Q: What are the two sequences?

A: The target, an HNH endonuclease motif protein from Enterobacteriaceae, is: MQARIGQGNFRAECLRLYPAGPVTGITFQPLLRASHIKPWSACQTAKERLDPHNGLMLAAHIDTLFDSGWISFANEGDILISNHLDFVTCDKLNLPERIIALPKSSYNYLQWHREYIFKG

The starting minibinder is: ISPEILAALEAYRVSPSPYARRLHRFLQKQIASIRRRARNASGEVDRQDILDEMEVYLANNIAGFLPDEARRAQ

Modelled complex:
């Protein structure tokens, strides 16, 4: 199954929403991944899978943290840090306390991520 | 929260070191988050387990960070 059909359009639309990676500020697009908030495999419809509001432009190491649930985001942009990460690690990663406020169309996906992916 | 952890948190809050003040702010955010999770727990046993884990988490972060002189104050 070609589960990634439409991924090129998804990335292009996510780049319109996030011309700079919201966590790192990186504008060099080859360093950014269009990362699903609600994972592609958990989506019930093509609409969810292709919705750019179900995406964030993340540097690879941030994508790893987010996709595995070590971090998540509040709707207003606060970075949520799992209590399985310590301060030394977070400080060395140079994570900001808050990113830009996220669009309302992303809120349901973010809530899903906080509930089912974030390690709490 | 044990008296030793509370004393360390206060020392970090008032420290002239920006590093110690960042640690204080980080731990306060984590405390608030963990307390909210504990309040939302479905039972008293689960709530107490979460609070016990918080104590360990704080102790580990304090031990891993203190300058040698600050650790001796523990």
């Amino acid at each position: 199954m070609q589960a990634r059909i439409g991924q090129g359009n998804f990335r292009a639309e996510c780049l319109r929403l996030y011309p700079a990676g919201p966590v790192t500020g990186i504008t060099f697009q080859p360093l950014l991944r269009a990362s699903h908030i609600k994972p592609w495999s958990a989506c019930q419809t093509a609409k969810e899978r292709l919705d750019p509001h179900n995406g964030l432009m993340l540097a690879a190491h941030i994508d790893t943290l987010f996709d595995s649930g070590w971090i998540s985001f509040a709707n207003e942009g606060d970075i949520l840090i799992s209590n399985h990460l310590d301060f030394v690690t977070c400080d060395k990663l140079n994570l900001p306390e808050r990113i830009i406020a996220l669009p309302k169309s992303s809120y349901n996906y973010l809530q899903w991520h906080r509930e089912y992916i974030f390690k709490g | 929260i044990s008296p030793e952890i509370l004393a360390a948190l206060e020392a970090y809050r008032v420290s002239p070191s920006p590093y110690a003040r960042r640690l204080h702010r980080f731990l306060q955010k984590q405390i608030a988050s963990i307390r909210r999770r504990a309040r939302n727990a479905s039972g008293e046993v689960d709530r107490q387990d979460i609070l016990d884990e918080m104590e360990v988490y704080l102790a580990n972060n304090i031990a891993g960070f203190l300058p040698d002189e600050a650790r001796r104050a523990q």

The complexes are modeled, so every structure and binding outcome here is computed rather than measured.

Q: Where does the binder sit?

A: Its second and third helices cover the target's Ile81 to Lys92, which runs from a strand through a loop into a helix, and also reach the target's Glu97. The starting design is the first baseline.

Q: Is the R22Q mutant predicted to bind more tightly than the baseline?

A: No, less tightly. The binder's Arg22, in helix 2, rests against the target's Phe87 and forms a salt bridge with Asp91. Neutral glutamine cannot keep that charge pairing, a likely cost, though the mutant has no reliable placement to inspect.

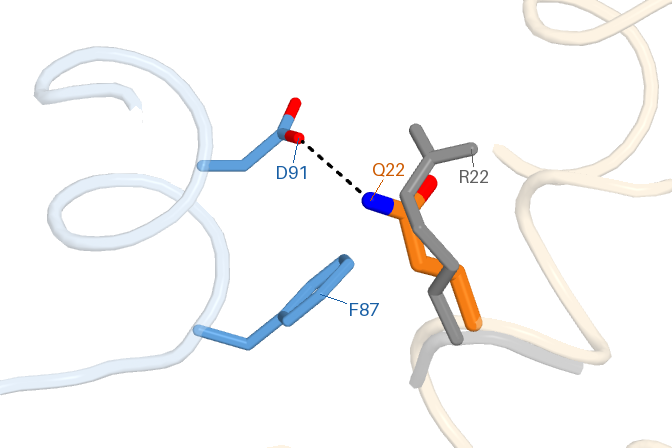
R22Q near the target's Phe87 and Asp91, with the old side chain gray, the new one orange and target residues blue. These views use one predicted model apiece and draw its polar contacts as dashes; the text counts only contacts that most of the models share.

Q: Is the mutant with A11S and Y19R expected to bind less well?

A: No, far better, and it becomes the baseline. Position 11, in helix 1, stays off the target. In helix 2, Arg19 keeps tyrosine's contact with the target's Phe87 and adds a salt bridge to Asp91, the likeliest source of the gain, though neither mutation appears alone. The binder's Lys29 also gains a hydrogen bond to the Ile79 backbone, and its Asp68 reaches Val88 and Lys92.

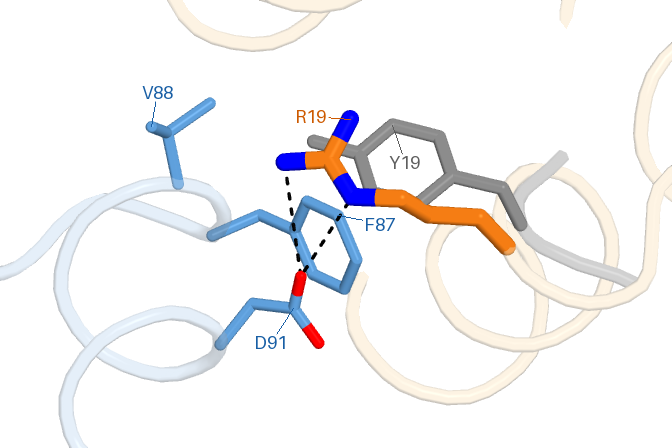
Y19R with the target's Phe87, Val88 and Asp91.

Q: What would you anticipate from R25G?

A: A predicted decline. Glycine removes helix 2's salt bridge to the target's Glu97 and may also loosen the helix. The binder's Asp68 loses its contacts too.

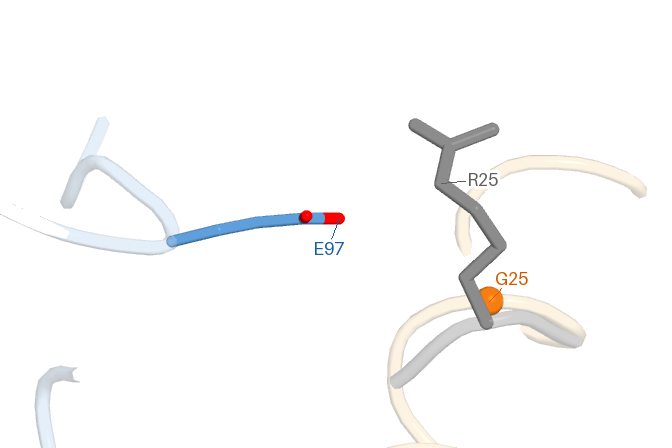
R25G beside the target's Glu97.

Q: Do R19H, R25N and F26L together tighten predicted binding?

A: No, they weaken it greatly, and no dependable complex emerges. The replaced arginines pair with the target's Asp91 and Glu97, while Phe26, also in helix 2, nestles among Ile81, Asp86, Phe87 and Cys90. Lost charge and lost aromatic surface could both contribute.

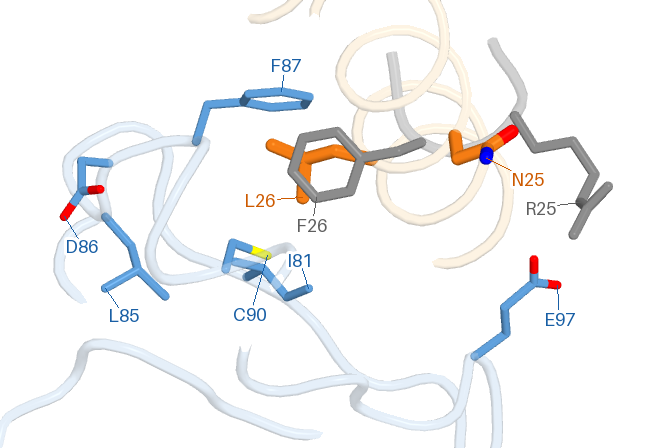
F26L and R25N with the target's Ile81, Phe87, Cys90 and Glu97.

Q: Is a mutant with L23I, R37K and Y57F predicted to bind less well?

A: Yes, far less well, and its placement is uncertain. In the baseline, Leu23 touches the target's Phe87 and Arg37 grazes Asn83. Tyr57, in helix 3, lies against Asn83 and hydrogen-bonds to the Leu85 backbone. Phenylalanine lacks the hydroxyl for that bond, but any of these mutations could be responsible.

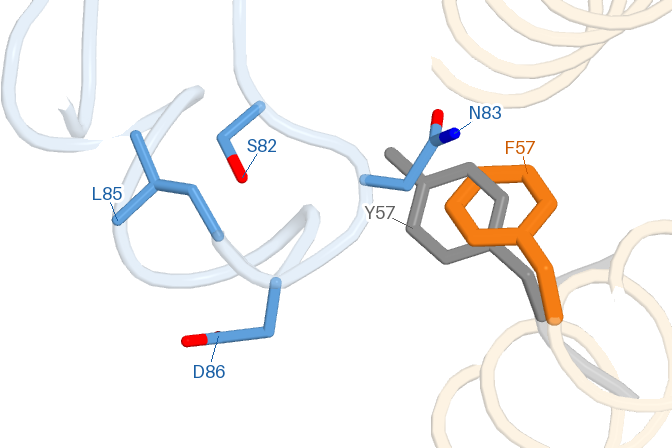
Y57F near the target's Asn83 and Leu85.

Q: What outcome would you expect from Y57R alone?

A: A large predicted decline, with no trustworthy pose. Arginine can donate hydrogen bonds, but probably cannot match a rigid ring holding a hydroxyl against the target's loop.

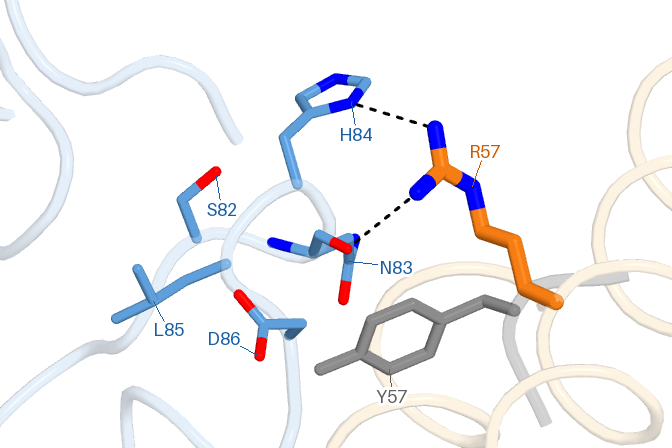
Y57R beside the target's loop from Ser82 to Asp86.

Q: Does the R25Q and K29E mutant bind more tightly in the model?

A: No, far less tightly. Gln25 only brushes the target's Glu97, and Glu29 loses lysine's hydrogen bonds to the Ile79 and Glu97 backbones. Asp68's contacts also go. Removing positive charges and adding a negative one plausibly makes helix 2 a poor neighbor for Glu97.

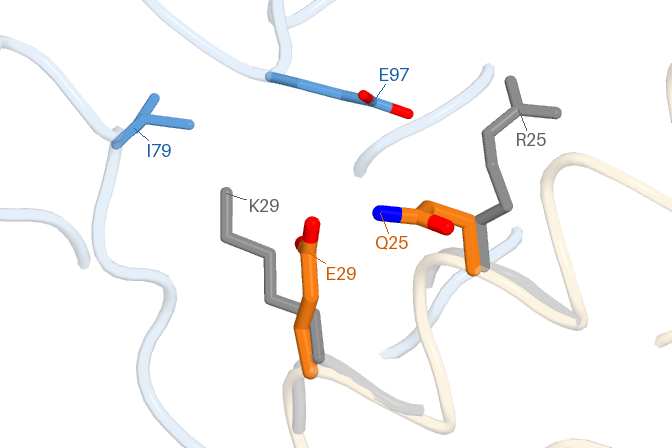
K29E and R25Q with the target's Ile79 and Glu97.

Q: Do F26P and D68T weaken predicted binding?

A: Yes, greatly, leaving no credible docked structure. Proline removes the ring that sits against the target's Ile81 and Phe87, and may distort helix 2. Threonine, in helix 3, cannot keep Asp68's salt bridge to Lys92. Their effects cannot be separated.

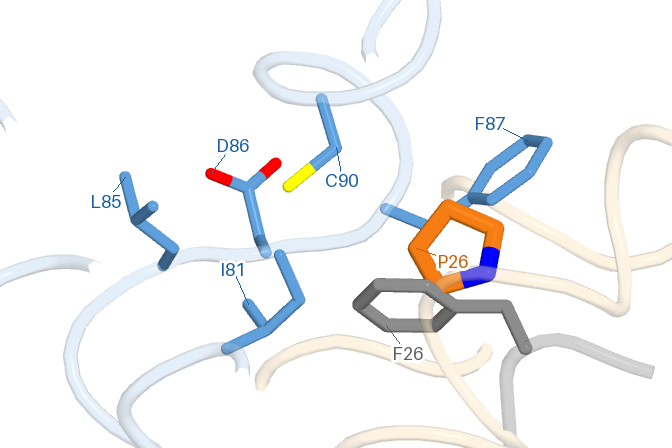
F26P, laid onto the baseline pose, near the target's Ile81, Phe87 and Cys90.

Q: What would you anticipate from K29G?

A: Essentially no predicted change, so the baseline stays. The bonds to the target's Ile79 and Glu97 backbones vanish, while the binder's Arg37 gains one to Asn83. Either that compensates or Lys29 contributes little.

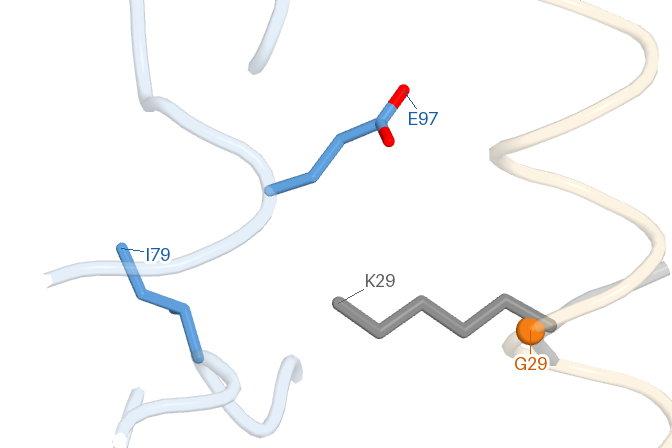
K29G near the target's Ile79 and Glu97.

Q: Is the mutant with V14K, I34F and D49R predicted to bind more tightly?

A: Yes, and all three carry forward. Positions 14 and 49, in helices 1 and 3, make no lasting target contact. Phe34, in helix 2, lies against the target's Asn83 as isoleucine does, perhaps offering a broader face. The binder's Gln30 gains a hydrogen bond to the Ser82 backbone and Arg37 one to Asn83, while Asp68's contacts and Lys29's bond to Ile79 disappear. No single mutation can be credited.

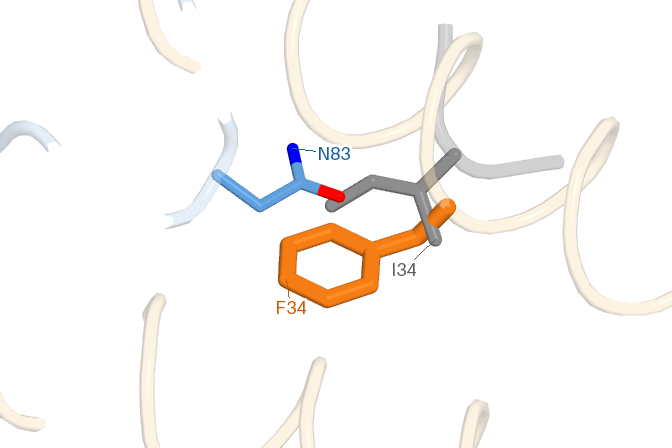
I34F beside the target's Asn83.

Q: Is P67A expected to bind less well?

A: No, better, making it the new baseline. Neither residue has a stable contact with the target, but neighboring Asp68 regains its hold on the target's Val88 and Lys92. Alanine may let this part of helix 3 settle more favorably.

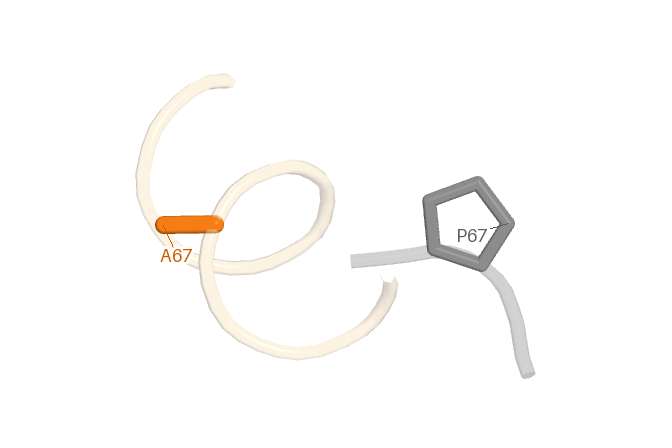
P67A, with the old binder laid onto the new pose and no target residue close enough to draw.

Q: What would you expect from R25N with F26V?

A: A large predicted decline. Asn25 hardly reaches the target's Glu97, and Val26 retains Phe87 but loses Ile81, Asp86 and Cys90. The binder's Arg19 also slips off Phe87, though Ser33 gains a hydrogen bond to Asn83. Both replacements seem too short for the job.

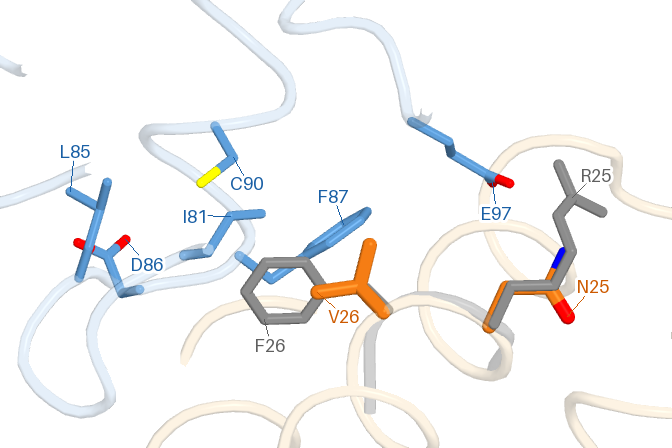
F26V and R25N with the target's Ile81, Phe87, Cys90 and Glu97.

Q: Do N61W and D68W give tighter modeled binding?

A: No, far weaker, without a convincing pose. The binder's Asn61, in helix 3, touches the target's Asp86 and hydrogen-bonds to the Phe87 backbone. Tryptophan may crowd that spot, and at position 68 it forfeits the charge pairing with Lys92. Either could matter.

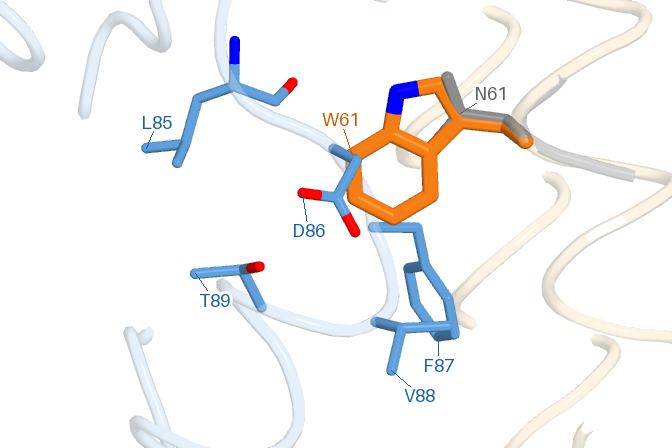
N61W, laid onto the baseline pose, near the target's Asp86, Phe87 and Val88.

Q: Is Q30I predicted to bind less well?

A: Yes, far less well. Gln30, in helix 2, hydrogen-bonds to the backbone of the target's Ile81 and Ser82. Isoleucine has no polar group to do so and loses contact, and Arg37's bond to Asn83 goes too. The glutamine amide appears to be an anchor.

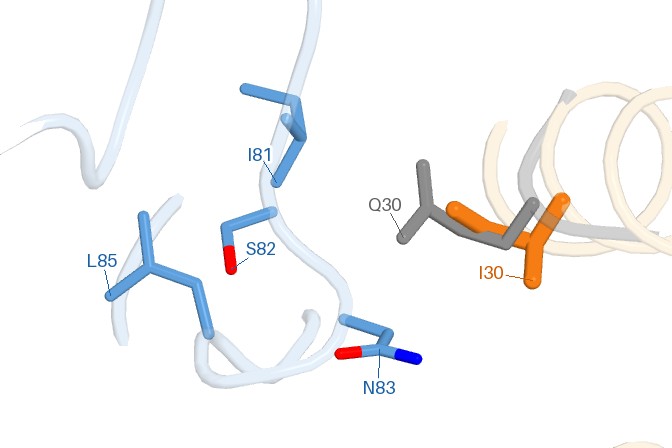
Q30I near the target's Ile81, Ser82 and Asn83.

Q: What would you anticipate from K29R?

A: Essentially no predicted change, and it is not kept. Arginine leans on the target's Glu97 instead of hydrogen-bonding to its backbone. As with glycine, the position seems tolerant.

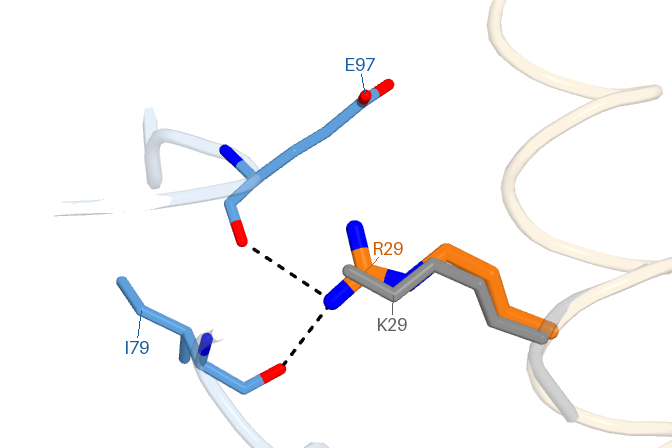
K29R with the target's Ile79 and Glu97.

Q: Is the D68E mutant predicted to bind more tightly?

A: No, about as tightly, so Asp68 stays. Glutamate preserves the contact with the target's Val88 and the salt bridge to Lys92. The binder's Arg19 now also presses on Asp91 and its Arg72 forms a salt bridge there, without evident benefit.

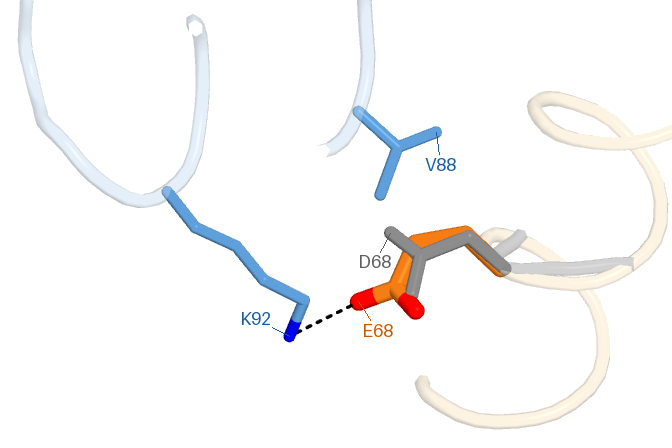
D68E with the target's Val88 and Lys92.

Q: Which design is best overall?

A: The one carrying A11S, V14K, Y19R, I34F, D49R and P67A, predicted to bind far better than the start.

Its sequence is: ISPEILAALESYRKSPSPRARRLHRFLQKQIASFRRRARNASGEVDRQRILDEMEVYLANNIAGFLADEARRAQ

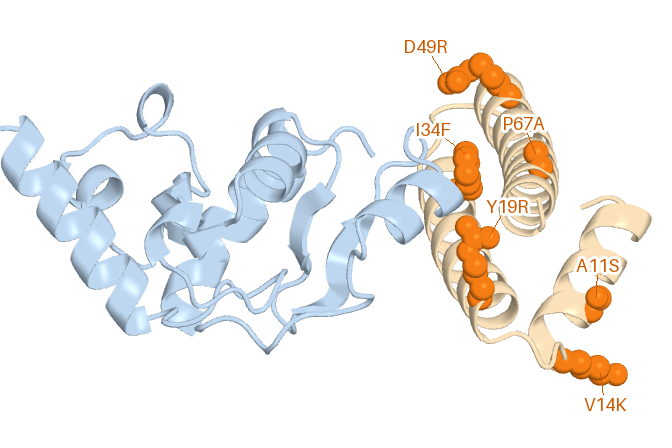
The final complex, with the target pale blue, the binder pale orange and side chains that differ from the start as orange spheres.

Q: What does this target want from a binder?

A: The predictions favor surrounding the target's Phe87 with the binder's Arg19, Arg22, Leu23, Phe26 and Phe65, and meeting its acidic residues with arginines: 19 and 22 for Asp91, and 25 for Glu97. A large aromatic seems best at 26, although its replacements all come with other mutations.

They also favor polar groups that reach the target's backbone: Gln30 for Ile81 and Ser82, Tyr57 for Leu85 and, less certainly, Asn61 for Phe87. Phe34 and Arg37 cover Asn83. Alanine beats proline at 67, either acidic residue suits 68 opposite Lys92, and 29 accepts lysine, arginine or glycine.

The clearest things to avoid are removing the arginine at 22 or 25, putting a nonpolar residue at 30, and replacing Tyr57. Shrinking Phe26, placing an acid at 29 and adding bulk at 61 or 68 are also suspect, though only on evidence from combined mutations.